Designing a minibinder against a DNA methyltransferase

The target is methylated-DNA--protein-cysteine methyltransferase from Actinomycetes.

Target sequence: MVIAKVETPFGALGIATSARGVVEVNLLGPVLDDDPSAADPEAQAVAELAAQQFREYFAGQRREFALPLDCDVFTQDSFRARALTALRDVPYGQVVTYGELAEMAGSPRAARAAGSACATNPLGILIPCHRVVPASGGAGSFGAYAGGREMKRWLLELEGWPPANL

Starting binder: GLIEKIKEVIKKYLKGEIEEDVIVTASDGKKYTVKYDKSRRRIYAYPHVDKDDEEFFDENYQSIQGVVRKDYAKLTYSDGEVVELDLNN

Folding the sequences together gives this model.
């Protein structure tokens, strides 16, 4: 497994890759890895592609990612898997509430579980949980975020939200 | 405090004594849901919400993510603070 590092205004992101794709995106810095593999050229190629696409995204030059994923979160038979799958369909520059995400995941009364899915998102930004906000989120209140409130605000502003632009 | 409670919960997960999410209460009264993703060996602690249909708003909570190994865990707060745990103590 290869670990790539992408600089952001809030510090470095950590991106872990295998030969098959992106394994994890850590919003809080490089992932700890007991045994990094510098000798895996296929994983290194995925890491370089991911790092380039993330740099383009942070520069405002990319709205969608085109990366192979190697993450088992989507294959689980669970609400978390359904919520994270549905969240991939929320477009750049748009948001949903936690309740709306729960409805998209098939359990309209499960806003708490939608929040839990967001809090345990293994592929930050690639699964866009920064686009999930509380229903009563006015100016200055965007809800919790694994990368912290300031990063969430910054990502939403990068993407051209708040909704006044409609 | 909260870190010692999370450490004990990690030990229970590693021993196979629990598989469900655990609610812990910090000394300031704030509640956290602790979840272990066994396949990824990741621990999470994030604001607990009491009702199924309630959203969480408390931006003053910090989330914790951690890497779990046999003898240690490394926890990172959402503000970037890092705490290393020795699981043999």
């Amino acid at each position: 497994m290869v670990i790539a590092k992408v600089e952001t205004p809030f510090g470095a992101l950590g991106i872990a890759t295998s030969a098959r794709g992106v394994v994890e995106v850590n919003l809080l810095g490089p992932v700890l890895d007991d045994d990094p593999s510098a000798a895996d050229p296929e994983a290194q190629a995925v890491a370089e592609l991911a790092a380039q696409q993330f740099r383009e995204y942070f520069a405002g030059q990319r709205r969608e990612f085109a990366l192979p994923l190697d993450c088992d979160v989507f294959t689980q038979d669970s609400f978390r898997a359904r919520a994270l799958t549905a969240l991939r369909d929320v477009p750049y520059g748009q948001v949903v509430t936690y309740g709306e995400l729960a409805e998209m995941a098939g359990s309209p009364r499960a806003a708490r579980a939608a929040g839990s899915a967001c809090a345990t998102n293994p592929l930050g930004i690639l699964i866009p949980c920064h686009r999930v906000v509380p229903a009563s989120g006015g100016a200055g209140s965007f809800g919790a975020y694994a990368g912290g409130r300031e990063m969430k605000r910054w990502l939403l502003e990068l993407e051209g939200w708040p909704p006044a632009n409609l | 405090g909260l870190i010692e409670k999370i450490k004990e919960v990690i030990k229970k997960y590693l021993k196979g004594e629990i598989e469900e999410d655990v609610i812990v209460t910090a000394s300031d009264g704030k509640k956290y849901t602790v979840k272990y993703d066994k396949s990824r060996r990741r621990i999470y602690a994030y604001p607990h919400v009491d009702k199924d249909d309630e959203e969480f708003f408390d931006e003053n909570y910090q989330s914790i993510q951690g890497v779990v190994r046999k003898d240690y865990a490394k926890l990172t707060y959402s503000d970037g603070e890092v705490v290393e745990l020795d699981l043999n103590n």

Every structure and effect on binding described here comes from computation rather than measurement.

1. Q: What happens on mutating the binder's lysine 51 to glutamate and glutamate 59 to leucine? Lys51 grazes target Arg112, while Glu59 salt-bridges target Arg149 and hydrogen-bonds to the Phe142 and Gly143 backbone. A: A predicted loss. Leu59 makes no lasting contact, and binder Asp52 loses its bonds to the target. Leucine probably suits this polar site poorly, though either mutation could contribute.

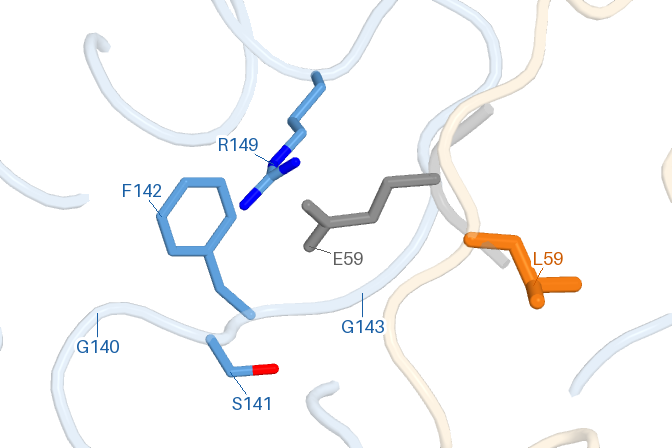
Glutamate 59 (gray) to leucine (orange), with target Ser141, Phe142, Gly143 and Arg149 in blue. Dashes in these pictures mark polar contacts in a single prediction; a bond that most other predictions lack is treated as absent in the text.

2. Q: What about arginine 40 to histidine with serine 63 to tryptophan? Arg40 rests against target Pro122, and Ser63 brushes target Tyr145 and Ala146. A: The pair is computed to be strongly unfavorable. Trp63 meets target Ala119 and Ala144, but His40 makes only glancing contacts and binder Tyr46 loses a hydrogen bond. Arginine's removal or tryptophan's bulk may be responsible.

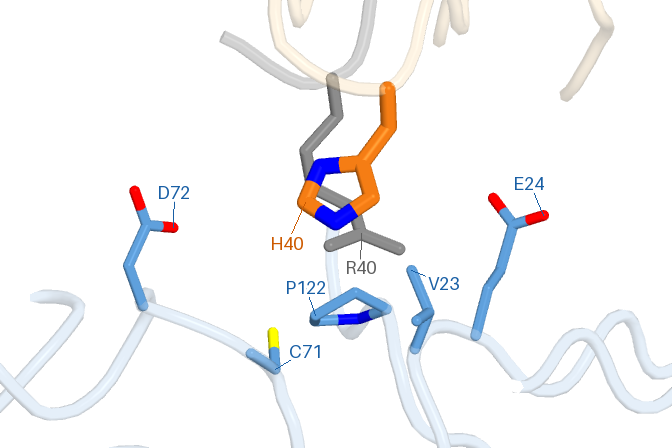
Arginine 40 to histidine, with target Glu24, Asp72 and Pro122.

3. Q: How do glutamate 54 to glutamine and serine 78 to asparagine fare? Glu54 skims target Ala111 and Arg112, and Ser78 skims target Leu28 and the Tyr145 to Gly148 loop. A: They bring a large predicted loss, and the binder cannot be placed reliably. Such faint original contacts do not explain why.

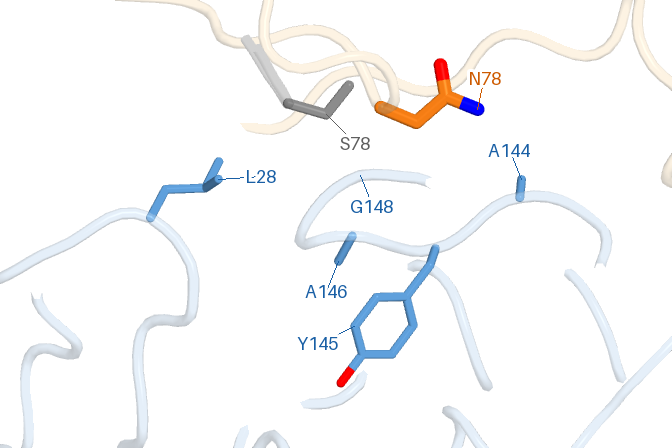
Serine 78 to asparagine, with target Leu28, Tyr145 and Gly148.

4. Q: What follows from arginine 42 to alanine plus glutamate 54 to lysine? Arg42, on a strand, salt-bridges target Glu24, while Glu54 lies near target Arg112. A: A large predicted loss, with no dependable binding arrangement. Deleting a charge pair and putting lysine near arginine could both hurt.

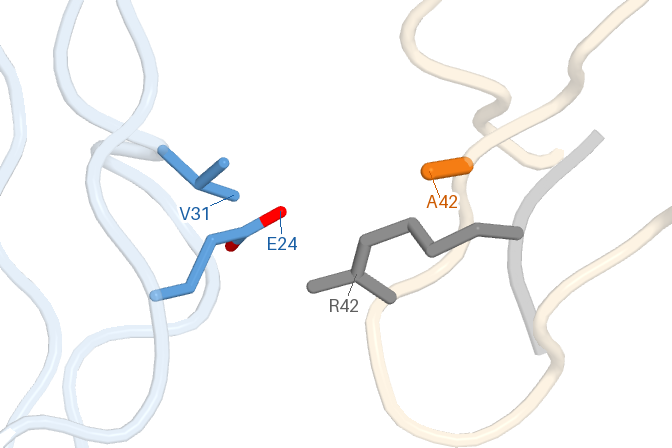
Arginine 42 to alanine, with target Glu24 and Val31.

5. Q: What does aspartate 52 to glutamate do alone? This loop residue bonds backbone to backbone with target Ala111 and Arg112, and salt-bridges the latter. A: It gives a predicted gain and becomes the parent. Glu52 keeps the backbone bonds without the salt bridge, so that bridge seems dispensable. The contacts leave the gain itself unexplained.

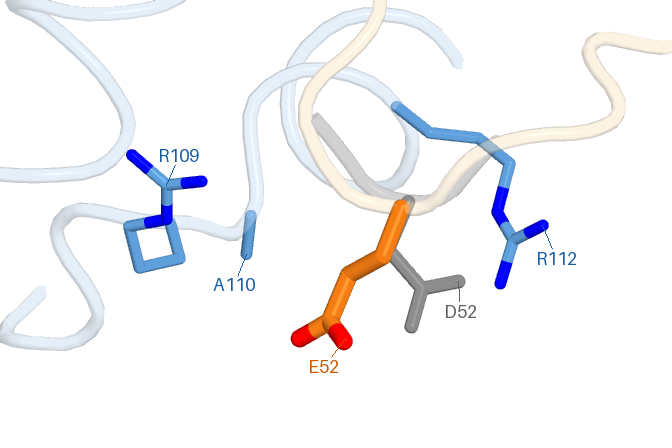
Aspartate 52 to glutamate, with target Arg109, Ala110 and Arg112.

6. Q: And glutamate 55 to aspartate? From the same loop, Glu55 lies against target Tyr98, Pro134 and Ala135 and hydrogen-bonds to the Gly99 and Ala135 backbone. A: This is computed to be strongly unfavorable, and no trustworthy complex emerges. With the rest of this loop unchanged, the shorter side chain may struggle to reach its partners.

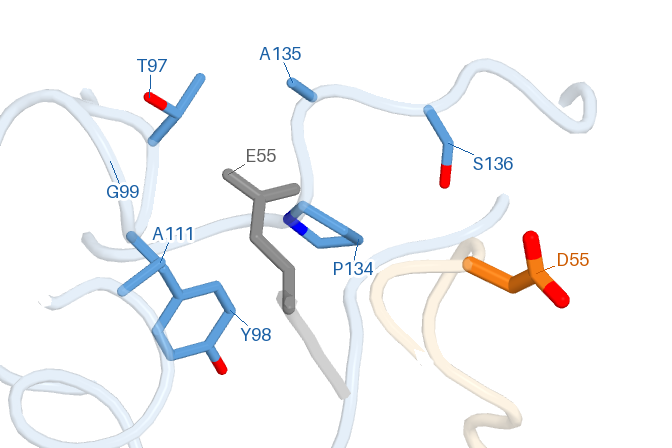
Glutamate 55 to aspartate, overlaid on the parent's pose, with target Tyr98, Gly99, Pro134 and Ala135.

7. Q: What comes of glutamate 54 to isoleucine with phenylalanine 56 to proline? In the parent, Glu54 shares a backbone hydrogen bond with target Arg112, and Phe56 touches target Ala144. A: The predicted loss is large, leaving the binder's placement uncertain. Proline may distort the loop, although its effect cannot be separated from isoleucine's.

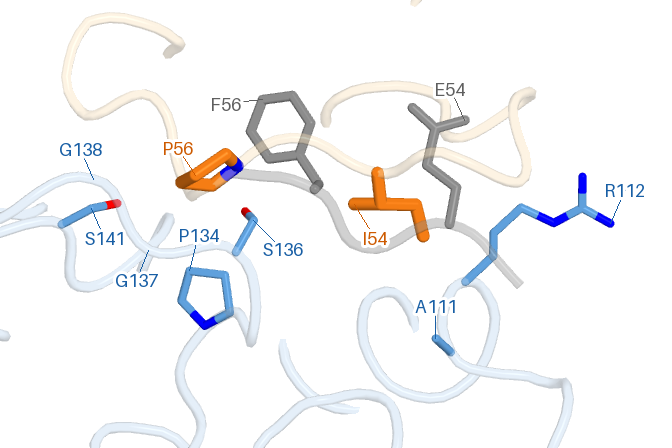
Glutamate 54 to isoleucine and phenylalanine 56 to proline, overlaid on the parent's pose, with target Ala111, Arg112 and Pro134.

8. Q: How about arginine 69 to tyrosine and tyrosine 77 to glutamate? Arg69 salt-bridges target Asp34, while Tyr77 grazes target Leu28. A: The variant is computed to be unfavorable. Tyr69 finds no stable partner, Glu77 stays marginal, and binder Glu59 lets go of target Gly143. The missing charge pair is a plausible cause.

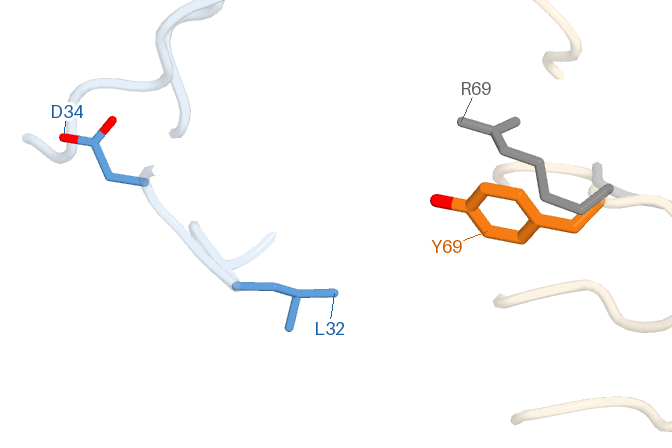
Arginine 69 to tyrosine, with target Leu32 and Asp34.

9. Q: What is the effect of serine 78 to leucine? Ser78 lightly touches target Leu28 and the Tyr145 to Gly148 loop. A: A large predicted loss. Leu78 presses on target Gly148 and new contacts form elsewhere, but binder Asp50 and Glu54 lose backbone bonds to target Arg112, and binder Arg41 loses its salt bridge to target Asp34. Added bulk here may strain the wider interface.

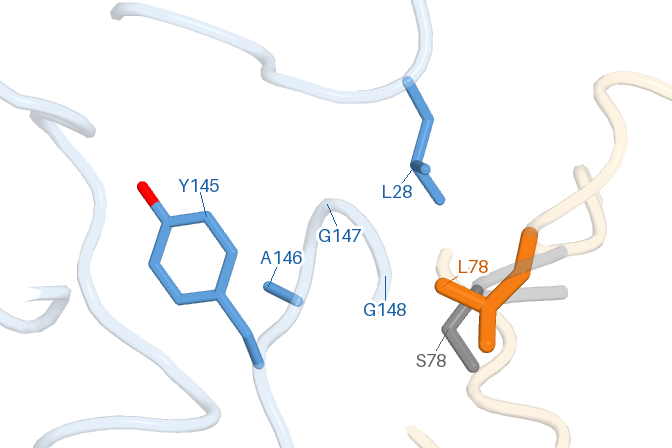
Serine 78 to leucine, with target Leu28 and Tyr145 through Gly148.

10. Q: What if glutamate 55 to lysine accompanies serine 78 to leucine? Glu55 bonds to the target's Gly99 and Ala135 backbone, while Ser78 sits near target Gly148. A: The combination is computed to be highly unfavorable. The binder shifts: Leu78 meets target Gly147 and Gly148, Lys55 holds nothing steadily, and Glu52 loses its backbone bonds. Lysine's side chain cannot accept hydrogen bonds, which may add to leucine's cost.

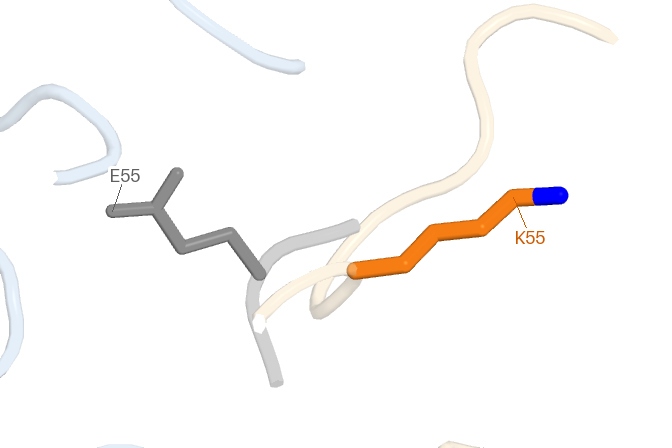
Glutamate 55 to lysine, with the parent overlaid on the variant's pose.

11. Q: How does glutamate 59 to asparagine fare? Glu59 hydrogen-bonds to target Ser141 and the Phe142 and Gly143 backbone, and salt-bridges target Arg149. A: A predicted loss follows. Asn59 only brushes target Ser141 and Arg149, suggesting that a neutral amide cannot replace an acid here.

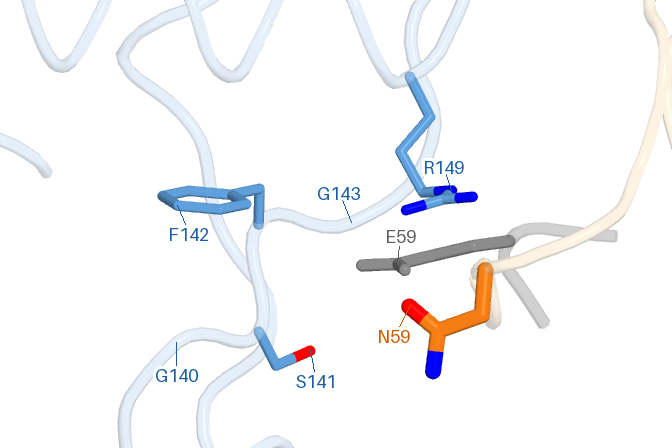
Glutamate 59 to asparagine, with target Ser141, Phe142, Gly143 and Arg149.

12. Q: What about arginine 42 to glutamine with glutamate 59 to leucine? The old residues salt-bridge target Glu24 and Arg149, respectively. A: Together they are computed to be unfavorable. Gln42 hydrogen-bonds to target Glu24, while Leu59 lies against target Gly143 and Arg149, bonding to the latter through its own backbone. These neutral contacts apparently fall short of two charge pairs.

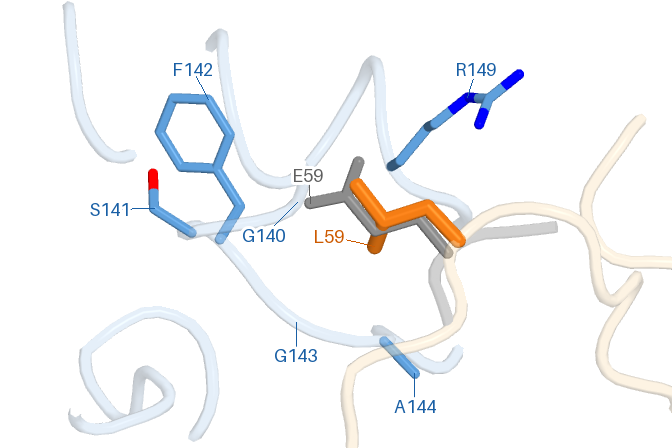
Glutamate 59 to leucine, with target Ser141, Gly143 and Arg149.

13. Q: What do tyrosine 46 to phenylalanine and lysine 51 to glutamate do? Tyr46 covers the target helix at Ser116, Ala119 and Thr120, hydrogen-bonding to Ser116, and Lys51 grazes target Arg112. A: They produce a large predicted loss. Phe46 keeps the packing without the hydrogen bond, Glu51 remains peripheral, and binder Asp50 and Glu52 each lose a backbone bond. The missing hydroxyl or another acid in an acidic loop could be the cause.

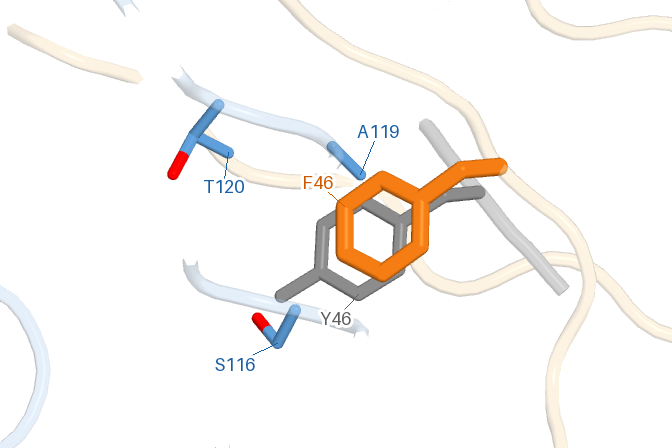
Tyrosine 46 to phenylalanine, with target Ser116, Ala119 and Thr120.

14. Q: And tyrosine 44 to lysine with lysine 51 to aspartate? Strand residue Tyr44 leans on target Thr120, while Lys51 is near target Arg112. A: This is computed to be strongly unfavorable, with no reliable docked structure. Lost aromatic packing may matter, but every variant with an acid at position 51 has also fared poorly.

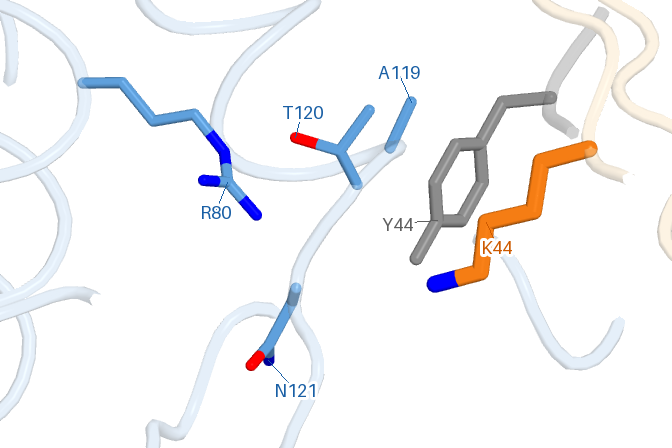
Tyrosine 44 to lysine, with target Arg80, Ala119 and Thr120.

15. Q: What happens when glutamate 55 to aspartate comes with asparagine 60 to serine? Glu55 nestles against target Tyr98, Pro134 and Ala135, and Asn60 skims target Arg149. A: A predicted gain, and both mutations enter the parent. Asp55 still reaches all three partners, binder Pro47 meets target Ala144, and binder Phe57 meets target Tyr98 and Arg112. Ser60 has no persistent contact, yet it is the only difference from variant 6, so it may let the loop accommodate the shorter acid.

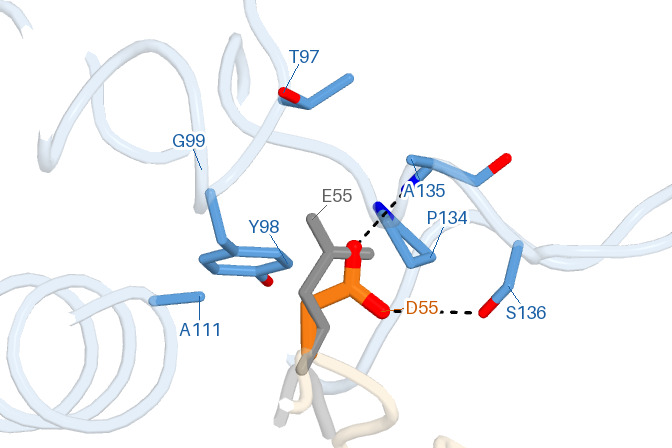
Glutamate 55 to aspartate, with target Thr97, Tyr98, Pro134 and Ala135.

16. Q: How do glutamate 59 to aspartate and serine 63 to methionine fare? Glu59 touches target Ser141 and Arg149 and bonds to the Phe142 and Gly143 backbone, while Ser63 grazes target Ala144 and Tyr145. A: The pair is computed to be favorable and is kept. Asp59 retains these contacts except the Gly143 hydrogen bond, Met63 spreads over target Ala119, Ala144, Tyr145 and Ala146, and binder Arg40 gains a salt bridge to target Asp72. Flexible methionine plausibly suits this nonpolar patch, though neither mutation is tested alone.

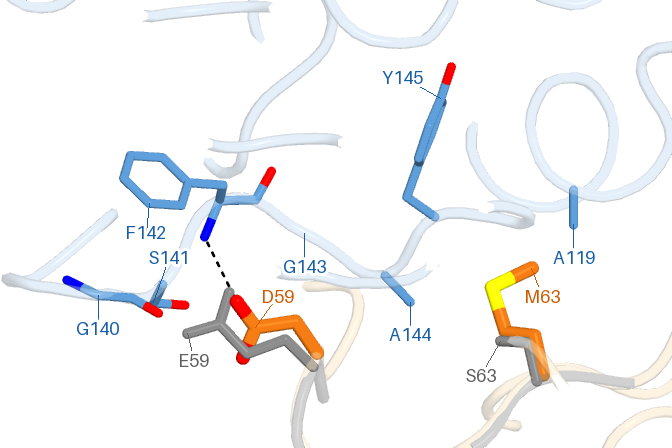
Glutamate 59 to aspartate and serine 63 to methionine, with target Ala119, Phe142, Ala144 and Tyr145.

Variant 16 is the best design, a large predicted gain over the start. It carries aspartate 52 to glutamate, glutamate 55 to aspartate, glutamate 59 to aspartate, asparagine 60 to serine and serine 63 to methionine.

Final binder: GLIEKIKEVIKKYLKGEIEEDVIVTASDGKKYTVKYDKSRRRIYAYPHVDKEDEDFFDDSYQMIQGVVRKDYAKLTYSDGEVVELDLNN

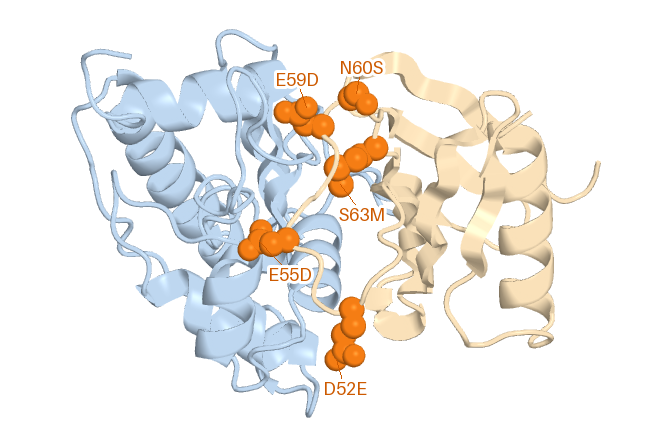
The final complex, with the target pale blue, the binder pale orange and the mutated side chains as orange spheres.

For this target, the predictions favor a binder loop with acids at 55 and 59 that hydrogen-bond to the target backbone around Ala135 and Phe142, and with Glu52 bonding through its backbone to target Ala111 and Arg112. Binder Phe57 and Met63 supply nonpolar cover for target Ala119 and Ala144. The favored design also keeps binder Tyr44 and Tyr46 on the target helix, and binder Arg40 and Arg42 opposite target Asp72 and Glu24, although these four are only tested alongside other mutations.

The predictions argue against a neutral residue at binder position 59, leucine at 78, and aspartate at 55 without serine at 60. Paired mutations also cast doubt on acids at 51, replacements for Glu54, lysine at 55, proline at 56 and removing Arg69.